A helical minibinder against dephospho-CoA kinase

The binder covers a largely helical surface of dephospho-CoA kinase from a Chitinophagales bacterium, where aromatic and aliphatic side chains lie among charged and polar ones. Because the structures and outcomes are computed rather than measured, every effect on binding should be read as a prediction.

Target sequence: MEARSANRNMLRIGVTGGIGAGKSTVCRVFEILGIPVFYADEESKQLLSDPIVKLEVIKLLGVNVYTDGNADRKKIAHIVFNNKEILKSFNAIMHPTVSRRFNSWLDKQHDVPYVIKEAALIFETGLEKDLNKIIIVAAPMDLRIRRIQSRDGITEEQALLRMQNQWPQEEKIKLSDFLIDNNDEQPIIPQILSLHEELTELAQVL

Starting binder, 74 residues: MSAKEMAKQVLEDYLKSQPDVTPEETKEIIKGFENVENAIEAHYAILYIFPPISEEIPSLLSREIREQREREKQ

The two are predicted to dock like this:
Amino acid sequence: MEARSANRNMLRIGVTGGIGAGKSTVCRVFEILGIPVFYADEESKQLLSDPIVKLEVIKLLGVNVYTDGNADRKKIAHIVFNNKEILKSFNAIMHPTVSRRFNSWLDKQHDVPYVIKEAALIFETGLEKDLNKIIIVAAPMDLRIRRIQSRDGITEEQALLRMQNQWPQEEKIKLSDFLIDNNDEQPIIPQILSLHEELTELAQVL
Amino acid sequence: MSAKEMAKQVLEDYLKSQPDVTPEETKEIIKGFENVENAIEAHYAILYIFPPISEEIPSLLSREIREQREREKQ
């Protein structure tokens, strides 16, 4: 009999936050503390280069959507957005691949009290049901706007329009188990250290 | 401007900035994107196909994605 995953009981912590909240910065501090982080959105950006995905995409869309081993993204988009059944099939190739990458990554983690999965849309897409606890990284609206403007080179009006279409941060806070307040007045490192101690203790009981 | 119209504009601006994408290719991709009714499918397709803009469009569609997920649970 084969165990499904030796790390099935590993404590899995989600880190999320709205655009401009600073979740990646928080995750880097956890990494300095020795906690492995799986950056789910970054993994998703690399999927068209995955050898297994490439084979499946070629079967679905044709060999001509890859040139010299690289995805021809305009050809893929043209086919995918103009055929609803192909769009469904394309996403059905891609979705399980991120999950398989996470599980494979998880199986390699040893001698750590917990792991982190970082993603922007944890609650929106239902990822929370596969996680034990969720940390939200929050920041005041005015700071998020300035950070988005600086990062993306957009106007304040454009940043405000992006934020008005997002699920409100305050509602996500109510759904989260822990909060890290990234507000420029309260340092984040003491908050992360305190939470790290709590999560390490939680891992010993589970 | 609606979340989908903003997402379309972001995608269109990106495609127009790409030297290897013709105006006709941009038009056909945008026409197809306009007709995608499923916000979850649109979110994931952009995430997978267009990494440089993949954070912008999902954040614009965040509320619609949540609302569609809630409808699909029923």

Binder helices 2 and 3 lie against the target stretch from R73 to H95, while helix 4 runs past target L121 to T125 and R162 to W167. Every swap is made in the binder, and each mutant is compared with the reference, the best design up to that point.

M6Q changes a helix 1 methionine that rests against target L161. The mutant comes out ahead in the prediction and becomes the reference. Glutamine keeps the same contact, so the interface offers no clear explanation, though an amide may suit a partly exposed site.

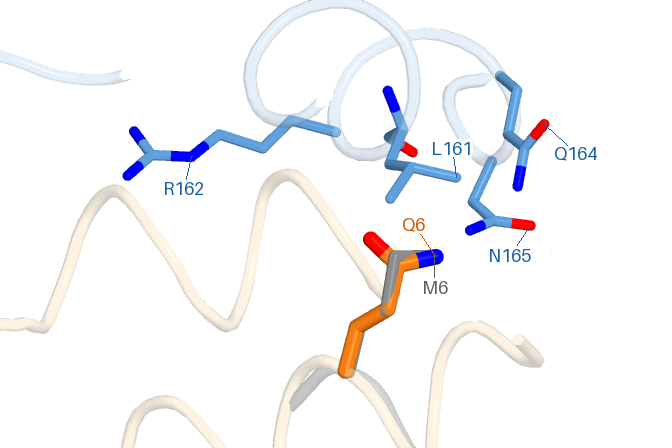
M6Q near target L161 and N165, with the old side chain gray, the new one orange and target residues blue. Only one of the repeated predictions is pictured each time, with dashes for its possible hydrogen bonds; the text counts only contacts that most of the models share.

A3M+I49M alters A3, which touches target N165, and I49 of helix 3, which nestles among target R73, I76, A77, V80 and F90. Predicted affinity falls. M3 still meets N165, while M49 keeps a backbone hydrogen bond to R73 but trades packing against that residue for F81. Flexible methionine may fit this hollow less well, although either swap could be responsible.

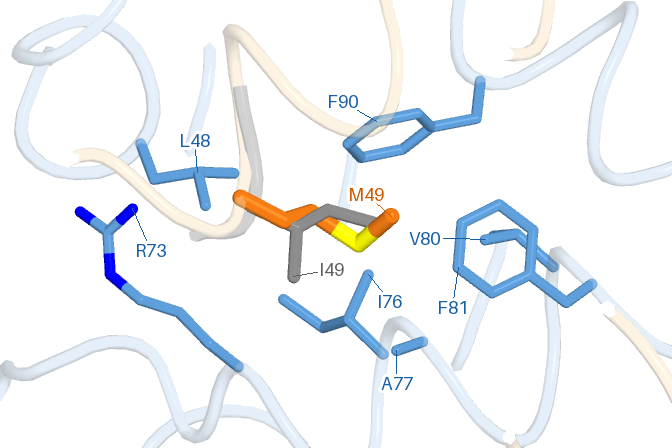
I49M among target R73, I76, A77, V80, F81 and F90.

E25K+F50K replaces E25 of helix 2, which lies against target K74, and the loop residue F50, which covers target R73 and A77. The mutant scores far below the reference, and no reliable bound structure emerges. Both lysines would face a positively charged patch, so repulsion and the loss of an aromatic ring are plausible causes.

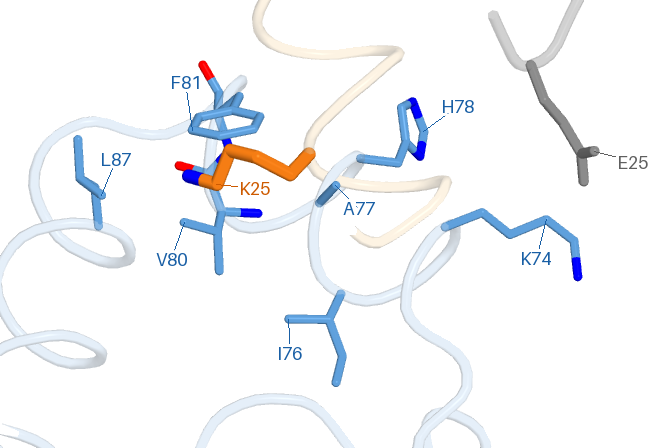
E25K near target K74 and H78, with the mutant overlaid on the earlier pose.

S2N changes a serine at the binder's tip that only grazes target N165. The prediction is essentially unchanged. Asparagine makes the same glancing contact, probably too marginal to matter.

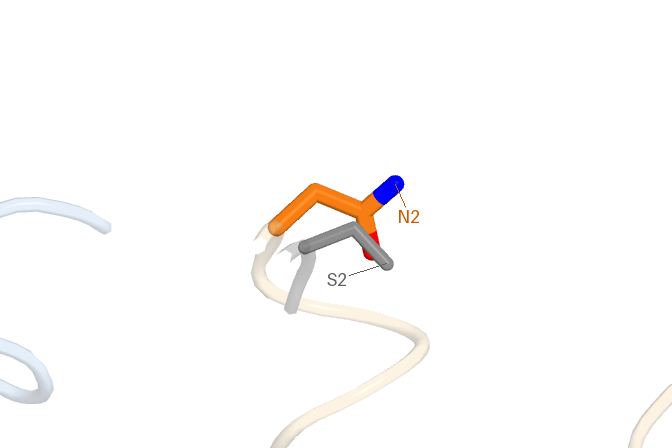
S2N, with no target residue close enough to be drawn.

In R66Y, the original helix 4 arginine leans on target E124 and W167. The mutant ranks level with the reference, which stays in place. Tyrosine keeps only the W167 contact, suggesting that this position does not require a positive charge.

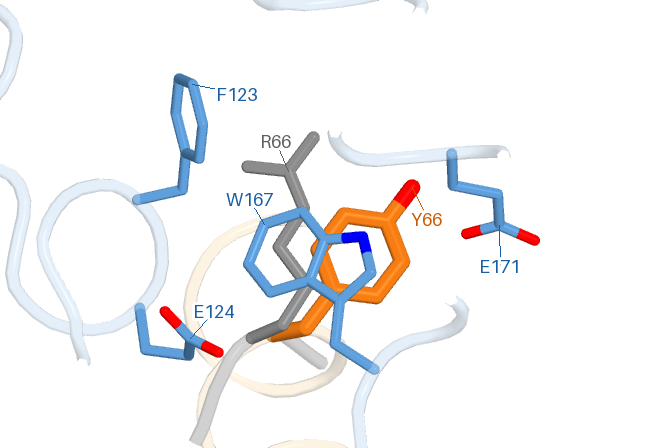
R66Y beside target E124, W167 and E171.

R63T acts on a helix 4 residue whose backbone hydrogen-bonds to that of target N165. Predicted affinity holds steady. Threonine also bonds to the N165 backbone, which may be why the long arginine is dispensable.

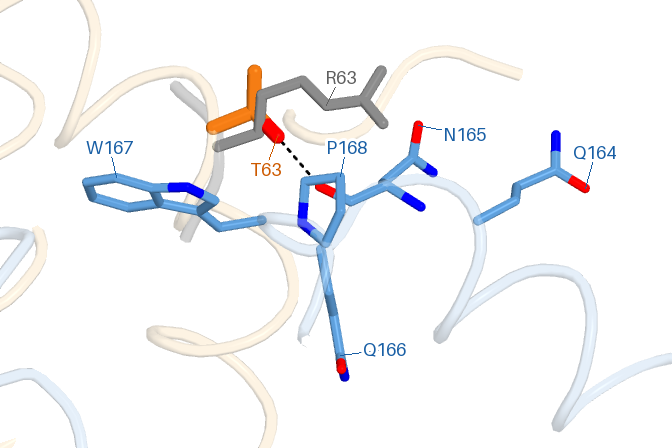
R63T beside target N165, Q166 and W167.

I49L returns to the isoleucine set among target R73, I76, A77, V80 and F90. The two designs score about alike, and isoleucine is retained. Leucine preserves the R73 backbone bond and touches I76, A77 and F90, though no longer V80. Either branched hydrocarbon seems to fill the hollow adequately.

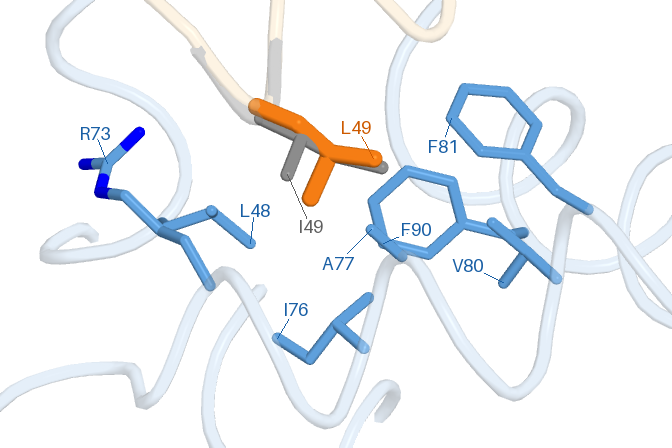
I49L among target I76, A77, V80 and F90.

S54F+E56R changes two helix 4 residues: S54 brushes target K45, and E56 forms a salt bridge with target R162 while lying near the like-charged D152. The prediction hardly moves. F54 reaches target L121, and R56 makes a backbone hydrogen bond to target N165 but now faces R162 with the same charge. Binder A3, Q6 and D20 lose contacts, so gains and losses may cancel.

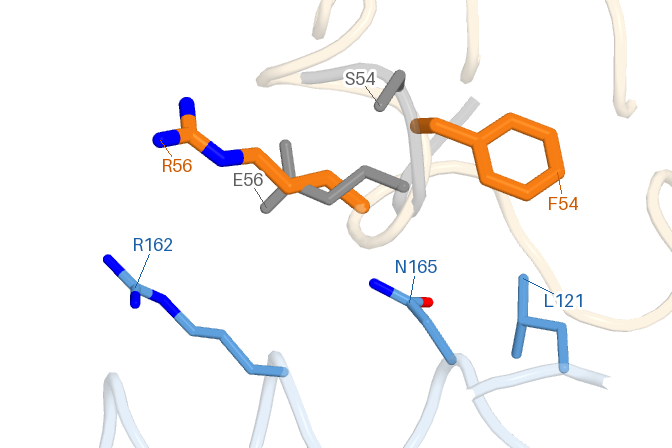
S54F+E56R near target L121, R162 and N165, with the old binder overlaid on the new pose.

Y44H+I49D replaces the helix 3 tyrosine lying against target H95 and T125, together with the isoleucine in the hollow by target F90. Predicted affinity falls sharply, and the binder cannot be placed with confidence. Burying a carboxylate among hydrocarbon side chains is the likelier cause, though the histidine is not tested alone.

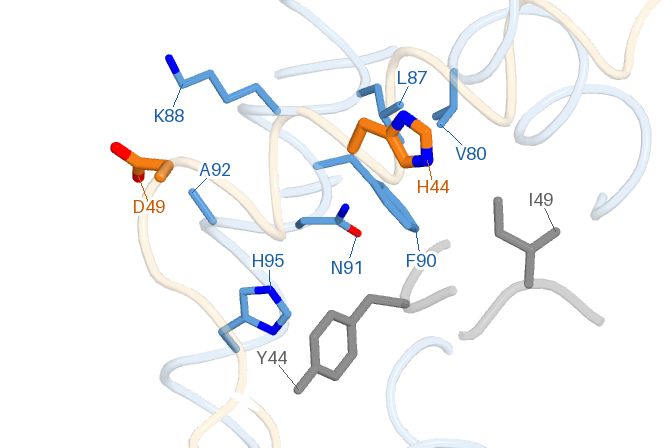
Y44H+I49D near target V80, F90 and H95, with the mutant overlaid on the earlier pose.

K31E+Y44Q pairs a helix 2 lysine that has no lasting target contact with the same tyrosine by target H95 and T125. This mutant is predicted to bind more tightly, and both swaps join the reference. E31 stays off the interface, while Q44 hydrogen-bonds to H95. Binder S59 gains a hydrogen bond to target Q166 and binder L61 meets target L121, as A3, Q6 and D20 of the binder lose contacts. The gain may reflect this broader resettling and cannot be assigned to one swap.

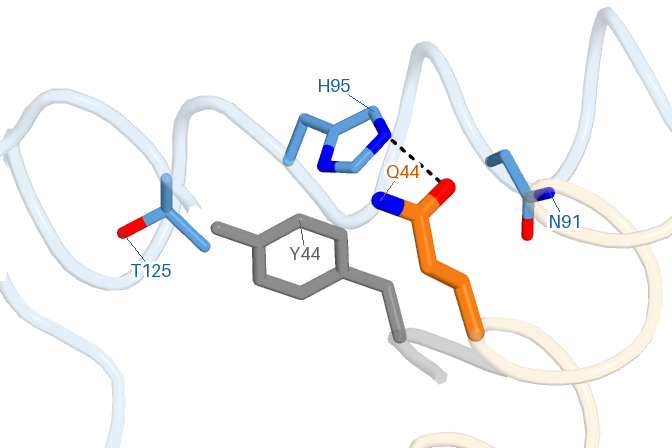
Y44Q beside target N91, H95 and T125.

A45R changes a helix 3 alanine that sits against target F81. The mutant comes out far behind in the prediction, with no dependable bound arrangement. A long, charged side chain probably cannot fit where a methyl group meets the aromatic ring.

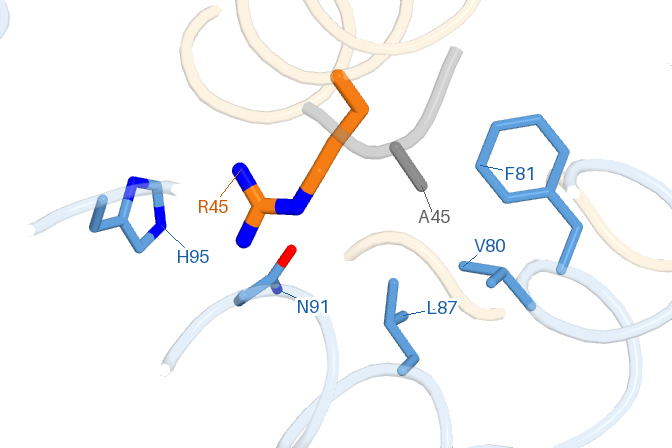
A45R near target V80, F81 and L87.

V21L modifies a loop valine in contact with target K74. The mutant ranks much lower. Leucine still touches K74, while binder Q6 regains target L161 and binder L61 loses target L121. These shifts hardly explain so large a drop; valine may be needed to shape the binder's own loop.

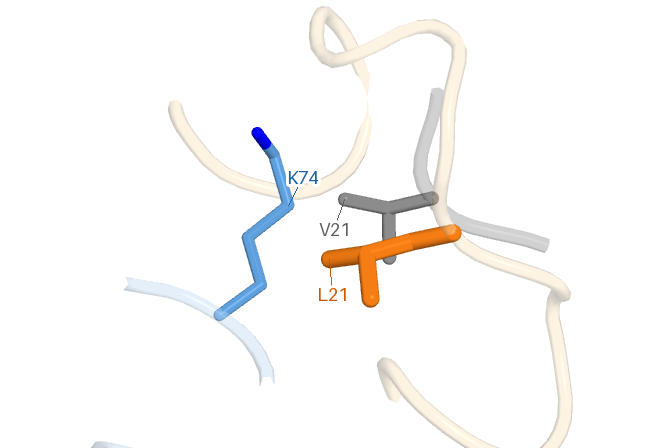
V21L beside target K74.

F33L+E55T alters F33 of helix 2, which rests on target F81, and E55 of helix 4, which forms a salt bridge with target R151. Weaker binding is predicted. L33 still meets F81, as binder I29 and I46 now do, but T55 has no persistent partner. The missing salt bridge, the smaller side chain at 33, or both may account for the decline.

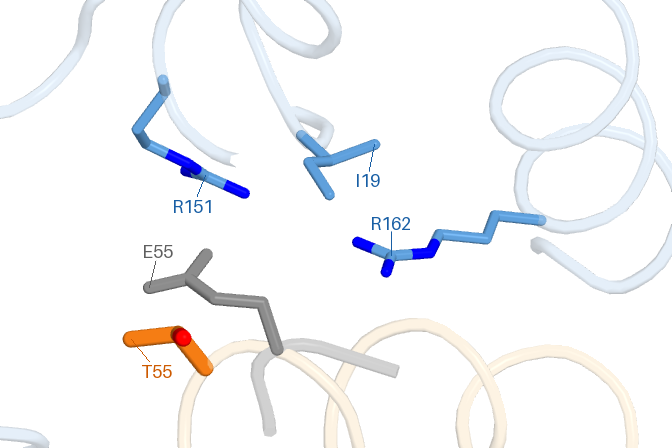
E55T near target I19, R151 and R162.

L11Q+E55V combines a helix 1 leucine at the fringe of target F81 with the glutamate paired to target R151. The mutant scores far below the reference and yields no trustworthy complex. Valine cannot form the salt bridge, and glutamine at 11 may also disturb the binder's hydrophobic core.

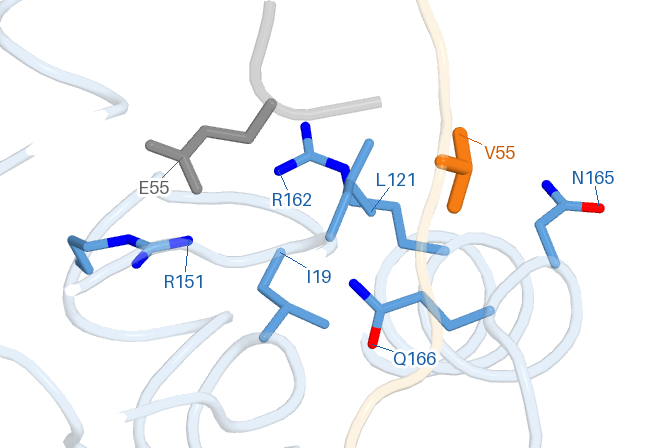
E55V near target I19, R151 and R162, with the mutant overlaid on the earlier pose.

E56A+I65S changes helix 4 residues that lie against target R162 and E124, respectively. Predicted affinity falls. A56 scarcely reaches R162, and although S65 still touches E124, binder R69 loses its hydrogen bonds to the backbone of target F123 and E124. Shortening both side chains may loosen the seating of this helix.

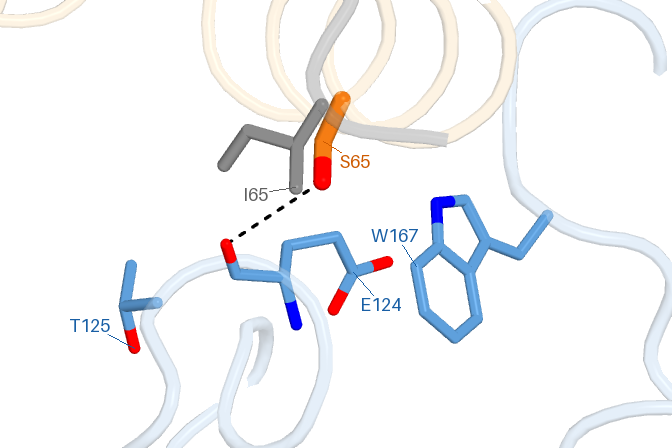
I65S beside target E124, T125 and W167.

E41F+E55L replaces E41 of helix 3, which touches target L87 and makes a backbone hydrogen bond to target N91, along with the partner of target R151. The mutant is predicted to bind more weakly. F41 keeps both contacts and adds target K88, while L55 lies against target D152 with no salt bridge. Every mutant lacking E55 ranks lower, which suggests that the charge pair matters, although each carries a second swap.

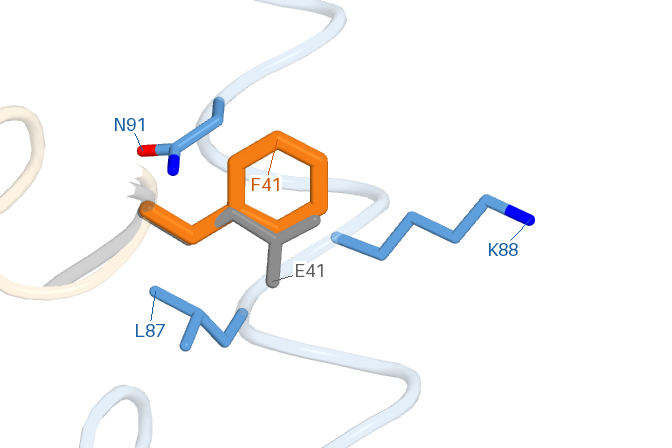
E41F beside target L87, K88 and N91.

A39S+P58Q changes a helix 3 alanine with no regular target contact and a helix 4 proline that just skims target L121. The mutant scores above the reference and takes its place. S39 remains off the interface, whereas Q58 hydrogen-bonds to target D41. That bond, and perhaps a more regular helix without proline, could explain the gain, though a contribution from S39 cannot be excluded.

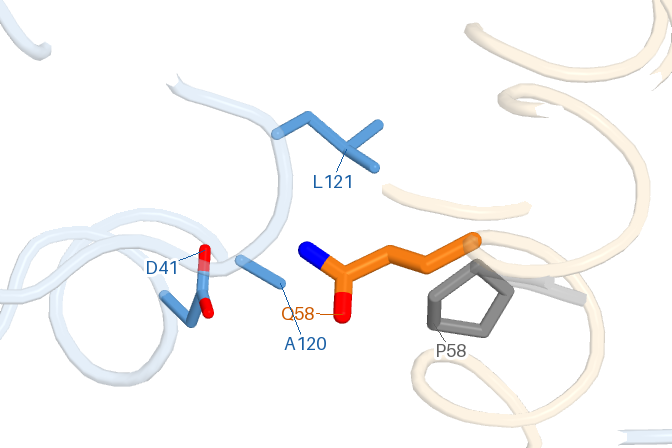
P58Q near target D41, A120 and L121.

Q6E+Q44Y alters Q6, which now touches target L161 and hydrogen-bonds to target N165, and Q44, which hydrogen-bonds to target H95. The prediction shows no real difference, so both glutamines stay. E6 only grazes N165, and Y44 contacts H95 without the bond, but binder E41 gains hydrogen bonds to target N91 and H95. This may compensate, and it cautions against treating either glutamine as essential.

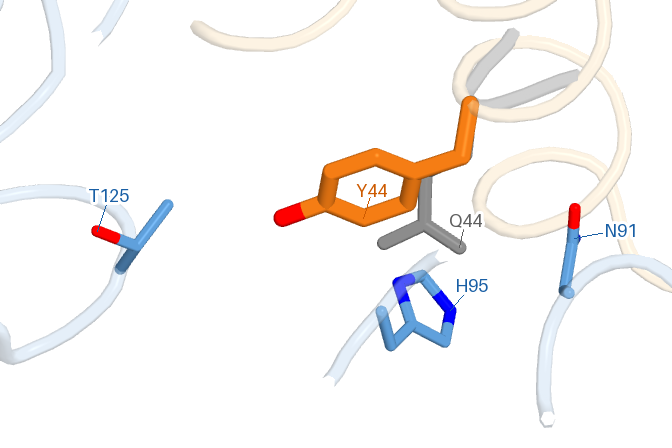
Q44Y beside target N91, H95 and T125.

The best design overall carries M6Q, K31E, A39S, Y44Q and P58Q. It comes out far ahead of the starting binder in the prediction, with a confidently modeled interface.

Final binder: MSAKEQAKQVLEDYLKSQPDVTPEETKEIIEGFENVENSIEAHQAILYIFPPISEEIQSLLSREIREQREREKQ

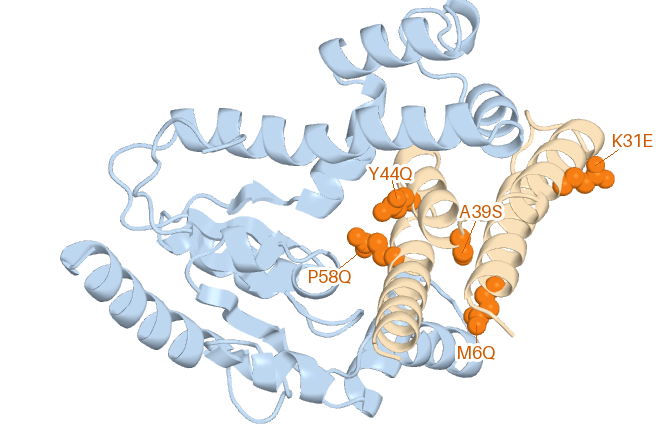
The final complex, with the target pale blue, the binder pale orange and side chains that differ from the start as orange spheres.

The predictions favor a close hydrophobic fit over target I76, A77, F81 and F90. On the binder, that means a small residue at 45, isoleucine or leucine at 49, and probably the phenylalanines at 33 and 50. Binder Y48, never varied, extends this patch to target L47 and M94 and hydrogen-bonds to H95. Valine is preferred to leucine at binder position 21, beside target K74.

Around this center, the predictions favor polar partners: binder E55 for target R151, Q58 for target D41, and glutamine at 6 and 44 near target N165 and H95, with some room for alternatives at those two. Binder positions 2, 63 and 66 tolerate the changes tried. The features to avoid, inferred mostly from paired swaps, are bulk or charge at 45, an acid at 49, lysines facing target R73 and K74, loss of the carboxylate at 55, a polar residue at 11, and shortening 56 and 65 together.